Shaping a minibinder against a Mesorhizobium transcriptional repressor

A tyrosine stands on a helix in the middle of the site considered here, offering a broad aromatic ring with small nonpolar side chains nearby and charged ones farther out. It belongs to the target, a transcriptional repressor from Mesorhizobium sp. VK22E, of which the sequence may represent a single domain. The binder is a helical miniprotein of 76 residues.

Target sequence: MIFRPTDEKPSSCSQKLTRNQRLVLEAIEQATRPIGAYDILKKLHSLGLRSPIQVYRATEKLIAYGTIHRVEKLNAFVPCSHLHPQGRHLTVLAVCDCCGKVMELHDGAMEKEINQLAGRANLTVTDSTLEVNVLCADCAGR

Starting binder: SRRERKLRRILRFMGLELSPGQRAELVRLAEEYAAAEGDPAAAARIMDEDKARGLRFLGDQISQEDAEQILEEVAQ

Modelled complex:
Amino acid sequence: MIFRPTDEKPSSCSQKLTRNQRLVLEAIEQATRPIGAYDILKKLHSLGLRSPIQVYRATEKLIAYGTIHRVEKLNAFVPCSHLHPQGRHLTVLAVCDCCGKVMELHDGAMEKEINQLAGRANLTVTDSTLEVNVLCADCAGR
Amino acid sequence: SRRERKLRRILRFMGLELSPGQRAELVRLAEEYAAAEGDPAAAARIMDEDKARGLRFLGDQISQEDAEQILEEVAQ
């Protein structure tokens, strides 16, 4: 049998999620597209999450744990697909202008260049996210 | 400020728009609420006396209960 490493993100945040955090994460993971706050509320209303602040608090913790990303261009969330749980990382979110598909990308060379640029200015990078407008392969074939 | 950044994050999450002056007023209310942290009676008066002014900006967009929860969250 060929052993595969786990696909899940190992981190210092391996502790159990609260019920609200788990429900919000599941709603985001089950969505077929990036999902916004009101759609999360709609999905979870019957399960007791009726306040936007409850959803806000859960998403803030999930972002801090690295289990979801906020997509600023769409005011929406996507699950994190990163399999390499290192400290400071550059996350690239490629957002298709045509269909809204979001793809998570990582590149160590780009991350190194950003850290070196910040270092030349005596800055320490604590977090890096880059959103890039793209045309995905499916939409490019149209 | 830290509270203003947090407020802007919450407003963006909820799809709400406030002017810079409205945001400053809410941050001021949050600062007053936080300063009364050890005195529940003072905190309750701040919530009552200022909420008509500080929370009216949110109008019909959200319930009064949610607006109060926003203020409490920003105050933390």

All structures and changes in binding described here are computed from modelled interfaces, and none has been measured.

The tyrosine is Y56 of the target. The starting binder meets it with R9, I10 and F13 from helix 1 and with E73 from helix 4, which also forms a salt bridge with the target's R57. Each mutant is made from the running best and compared with it, beginning with the starting binder.

The first mutant is F13->L. The binder's phenylalanine lies against the target's A37, V55, Y56 and F77, a largely nonpolar patch. Exchanging it for leucine is predicted to impair binding. The model cannot place this mutant on the target with confidence, so there are no new contacts to read. Leucine is hydrophobic but smaller, and in this binder it may not make up for the surface that the ring covers.

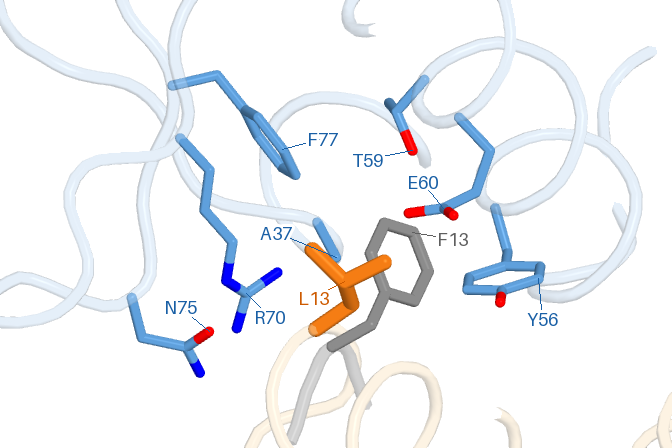
F13->L is laid onto the earlier pose near the target's A37, Y56 and F77, with the old side chain gray, the new one orange and target residues blue. Only one of the repeated predictions is pictured each time, with dashes for its possible hydrogen bonds; the text follows the consensus of the predictions, so the two can differ.

Next door, M14->E replaces a methionine that rests on the target's P52 and makes a backbone hydrogen bond to its Y38. Predicted binding weakens, and again no dependable pose emerges. A likely reason is that glutamate brings a charge against the nonpolar proline ring, where it would give up water without gaining a partner.

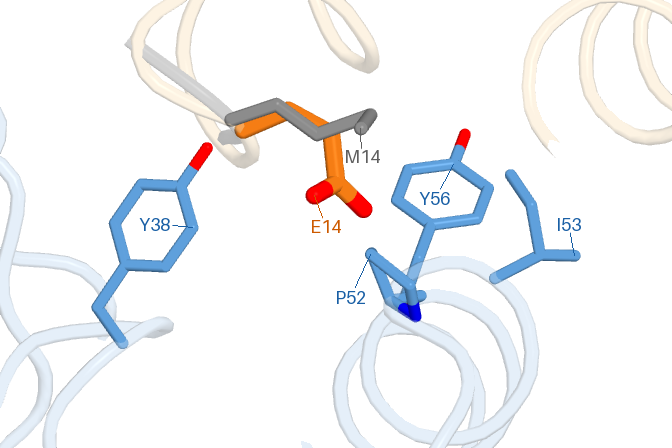
M14->E is laid onto the earlier pose, with the target's Y38, P52, I53 and Y56.

M14->I puts a branched hydrophobic residue in place of the same methionine, with its contacts to P52 and Y38. The mutation is predicted to leave binding about the same, and the running best stays as it is. Isoleucine keeps the contact with P52, while the hydrogen bond to Y38 disappears, as does the salt bridge between the binder's R9 and the target's E60. Taken with the glutamate mutant, this suggests that nonpolar character matters more at position 14 than exact shape.

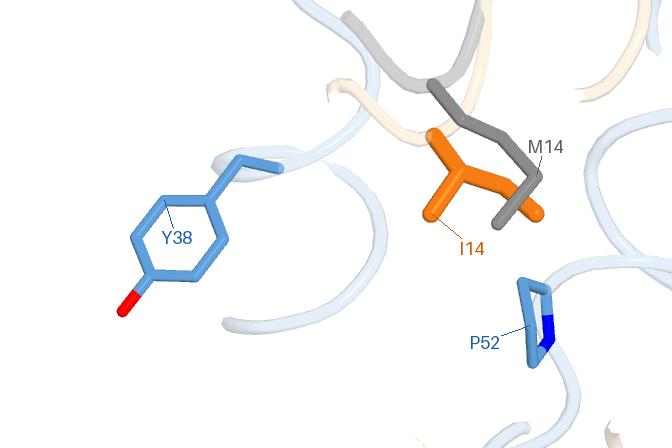
M14->I is shown beside the target's Y38 and P52.

On helix 4, I70->H changes a binder residue that only grazes the target's I53. The histidine is predicted to impair binding, and its complex is too uncertain to interpret. So light a contact does not explain the loss well. A polar ring may sit poorly beside I53, or it may disturb the binder's own packing.

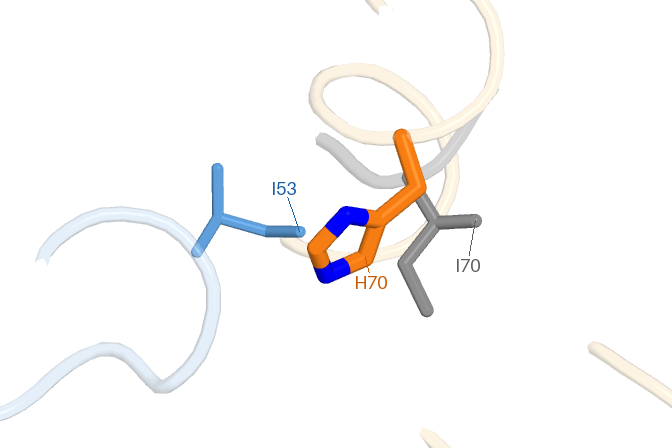
I70->H is laid onto the earlier pose next to the target's I53.

D66->K reverses a charge on the same helix, where the binder's aspartate touches the target's P52. The model expects weaker binding and settles on no reliable arrangement. The aspartate has no salt bridge with the target to lose, so the cause may lie in what lysine adds: a longer chain and a positive charge close to a nonpolar surface.

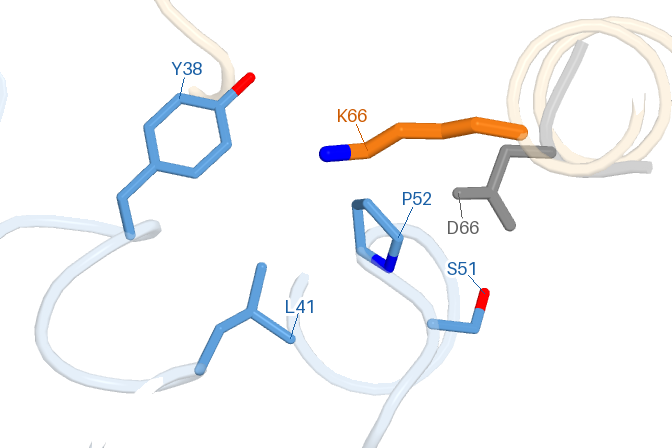
D66->K is laid onto the earlier pose among the target's Y38, L41, S51 and P52.

F13->E returns to the phenylalanine that covers the target's A37, V55, Y56 and F77. This mutation is predicted to impair binding. No trustworthy pose is available, but the chemistry offers a ready inference: a carboxylate is costly to bury among such side chains and replaces little of the hydrophobic contact.

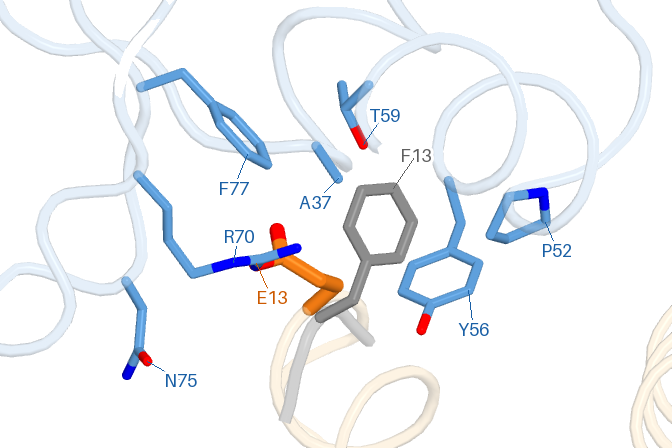
F13->E is shown with target residues including A37, P52, Y56 and F77.

In R9->L, the binder gives up an arginine that lies along the target's Y56 and pairs with its E60. Binding is predicted to suffer, and the mutant's position on the target is uncertain. Arginine can lean on an aromatic ring while keeping a charged, water-friendly tip, which leucine lacks. The E60 salt bridge is probably not the whole explanation, since M14->I loses it without an evident penalty.

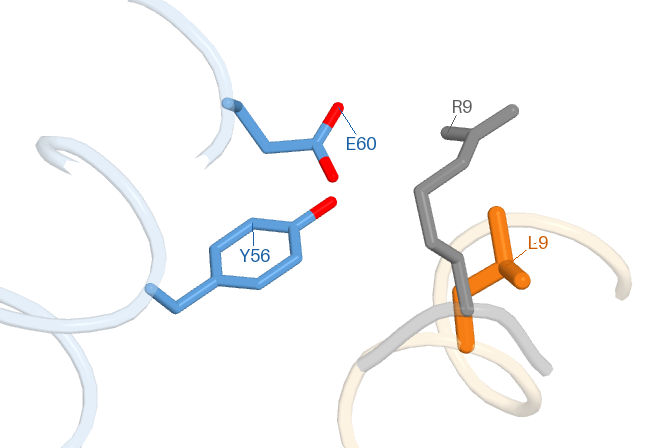
R9->L is shown with the target's Y56 and E60.

R12->F alters an arginine with mixed surroundings. It forms a salt bridge with the target's E72 and a backbone hydrogen bond to N75, but it also presses against the target's R70, which carries the same charge. Phenylalanine here is predicted to impair binding, with no well-defined complex. Although it removes the pairing of like charges, a bulky nonpolar ring is probably a poor match for this polar edge of the site.

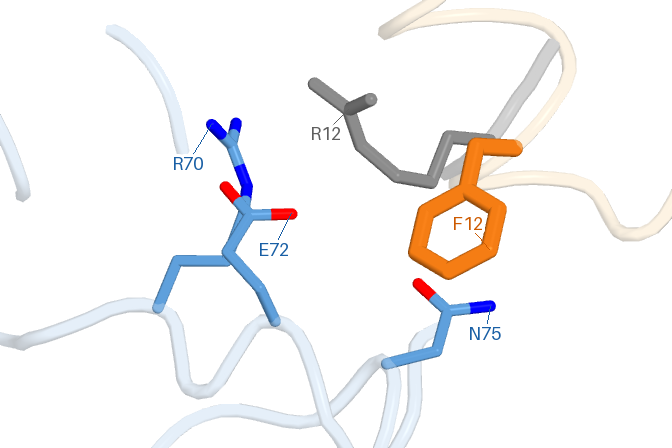
R12->F is shown with the target's R70, E72 and N75.

D50->F falls on helix 3 of the binder, where the aspartate has no steady contact with the target. The mutation is predicted to improve binding, and this mutant becomes the running best. The phenylalanine makes no lasting contact with the target either. Elsewhere, the binder's F13 gains a contact with the target's P52, while the binder's D66 loses its own. The effect appears to be indirect, perhaps through the way the binder's helices settle together, but the contacts do not establish the cause.

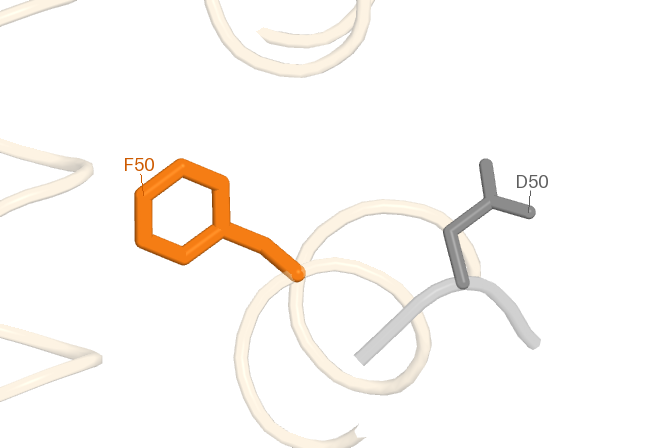
D50->F is shown with the old binder laid onto the new pose and no target residue close enough to draw.

With F50 carried forward, F13->Y adds a hydroxyl to a ring that now touches the target's P52 as well as A37, V55, Y56 and F77. The addition is predicted to impair binding severely, and the model finds no convincing placement. Tyrosine is longer than phenylalanine and its hydroxyl needs a hydrogen-bonding partner, so the result suggests that the patch lacks room for the extra group or a way to satisfy it.

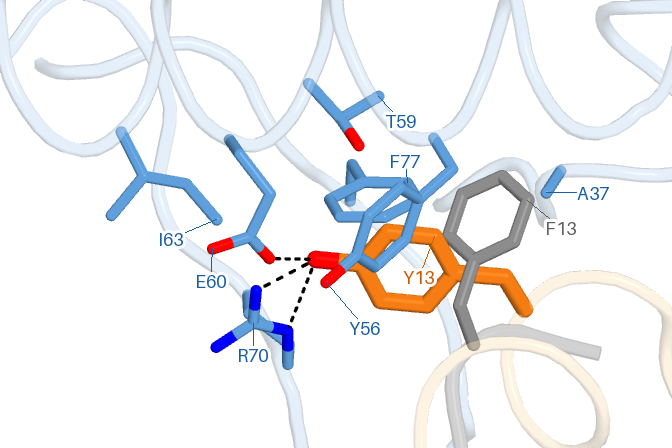
F13->Y is shown among target residues including A37, Y56, T59 and F77.

Q69->I changes a helix 4 glutamine that hydrogen bonds to the target's S51 and lies against its I53. Predicted binding falls sharply, and the pose becomes unreliable. Isoleucine might suit I53, but its side chain cannot hydrogen bond to the serine. That bond may help fix helix 4 in place, although the shorter, branched shape could also contribute to the loss.

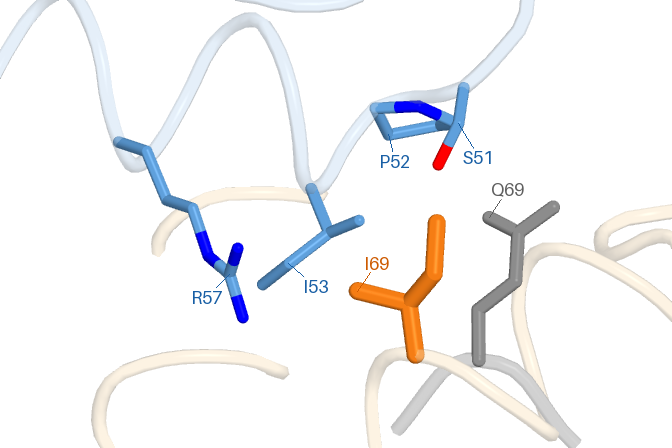
Q69->I is shown with the target's S51, P52, I53 and R57.

R12->A trims the arginine that, in the running best, pairs with the target's E72 while sitting near the positive R70. The model predicts essentially no change in binding, and the mutation is not kept. Alanine makes a backbone hydrogen bond to the target's N75 and has neither charge interaction. One reading is that the attraction to E72 and the repulsion from R70 roughly cancel, so that arginine offers little net benefit.

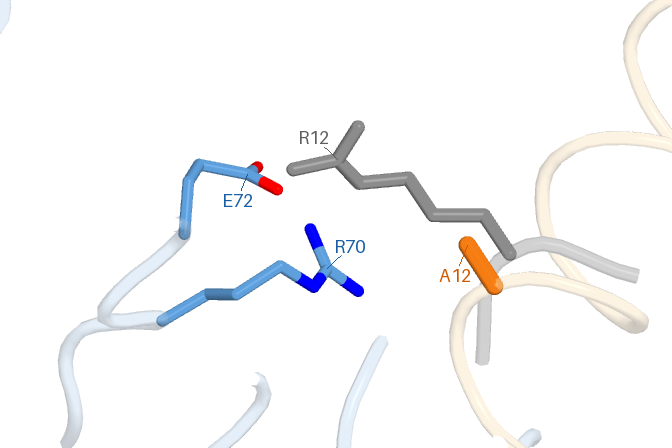
R12->A is shown with the target's R70 and E72.

F13->A strips away the ring that meets the target's A37, P52, V55, Y56 and F77. This is predicted to impair binding, and it leaves the complex poorly defined. A lone methyl group probably cannot reach across the patch, so being nonpolar is not enough at this position.

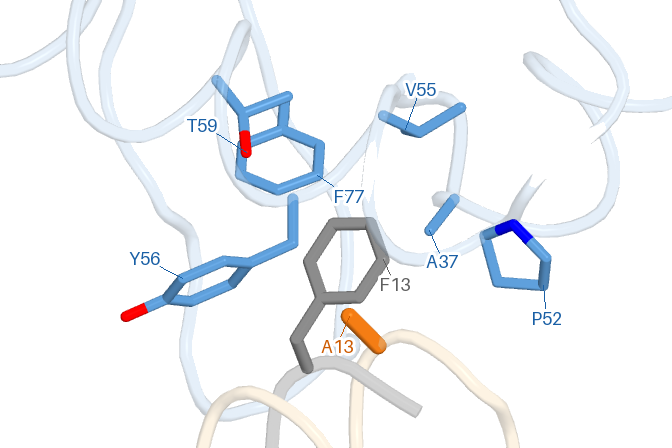
F13->A is shown with the target's A37, P52, V55, Y56, T59 and F77.

R12->Q offers a neutral amide in place of the arginine that bridges to the target's E72 and lies close to its R70. Glutamine is predicted to improve binding, and it joins F50 in the running best. Its side chain hydrogen bonds to E72, and there is also a backbone hydrogen bond to the target's N75. It seems to keep a useful link to the glutamate without bringing a positive charge near R70. Neither alanine nor phenylalanine can make that side-chain bond, which fits their lack of benefit.

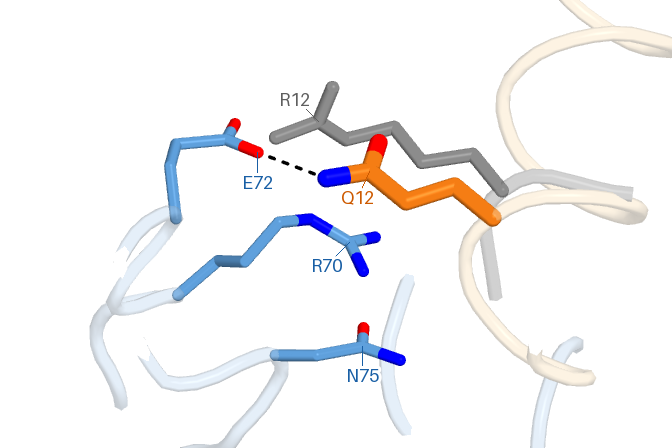
R12->Q is shown with the target's R70, E72 and N75.

F13->L is now made in the binder carrying Q12 and F50, where the phenylalanine touches the target's A37, P52, V55, Y56 and F77. Here the mutation is predicted to improve binding greatly, and it is carried forward. Leucine keeps the contacts with A37, P52, V55 and Y56 and lets go of F77.

The same mutation is predicted to impair binding in the starting design, so its value depends on the rest of the binder. Perhaps Q12 and F50 seat helix 1 so that a compact side chain fits more snugly than a ring. Leucine is not tested with either mutation alone, so neither can be singled out as the cause.

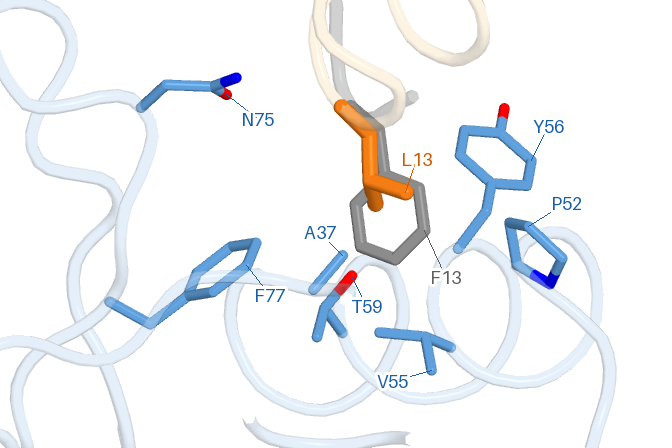
F13->L is shown among target residues including A37, P52, V55, Y56 and F77.

A34->R places a long, charged side chain on helix 2 of the binder, where alanine has no lasting contact with the target. Predicted binding stays much as it is, and the running best is unchanged. The arginine also fails to engage the target, as would be expected of a position away from the interface.

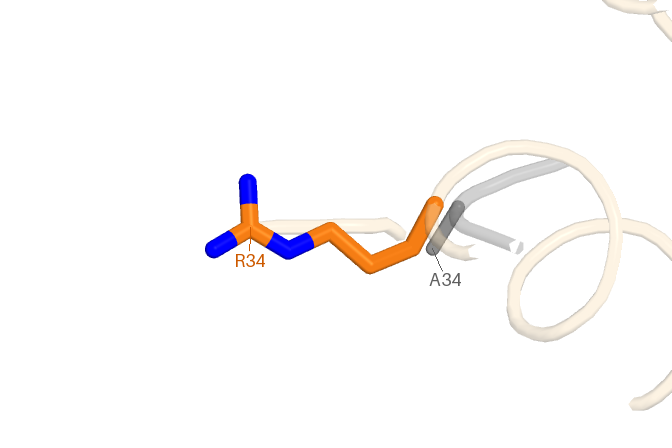
A34->R is shown with no target residue near enough to draw.

The best design overall is therefore R12->Q/F13->L/D50->F. It is predicted to bind far better than the starting binder, and its interface is modelled with confidence. Some unmutated residues have different partners in it: the binder's R5 pairs with the target's E60, while R9 bridges to the target's E72 and lies against its R70, despite the like charge.

Final binder: SRRERKLRRILQLMGLELSPGQRAELVRLAEEYAAAEGDPAAAARIMDEFKARGLRFLGDQISQEDAEQILEEVAQ

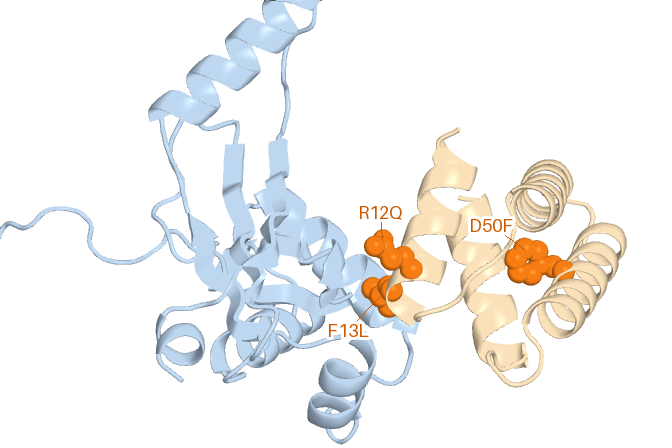
The final complex is shown with the target pale blue, the binder pale orange and the side chains that differ from the start as orange spheres.

For this target, the predictions favor a hydrophobic center on binder helix 1. Position 13 covers the target's A37, P52, V55 and Y56, best as leucine when Q12 and F50 are present, whereas phenylalanine is preferred in the starting binder. Alanine, glutamate and tyrosine all fare poorly there. Beside it, I10 meets the target's I53 and Y56, and position 14 accepts methionine or isoleucine against P52 but disfavors glutamate.

Around that center, the predictions favor well-matched polar groups: glutamine at binder position 12 for the target's E72, glutamine at 69 for its S51, and arginine over leucine at 9. The salt bridges from the binder's R5 to E60 and from its E73 to R57 complete the modelled rim, though neither binder residue is tested by mutation. Phenylalanine at 12, isoleucine at 69, lysine at 66 and histidine at 70 are best avoided. Away from the interface, phenylalanine is favored over aspartate at position 50, and a mutation rejected in one version of the binder can be worth testing again once other positions have changed.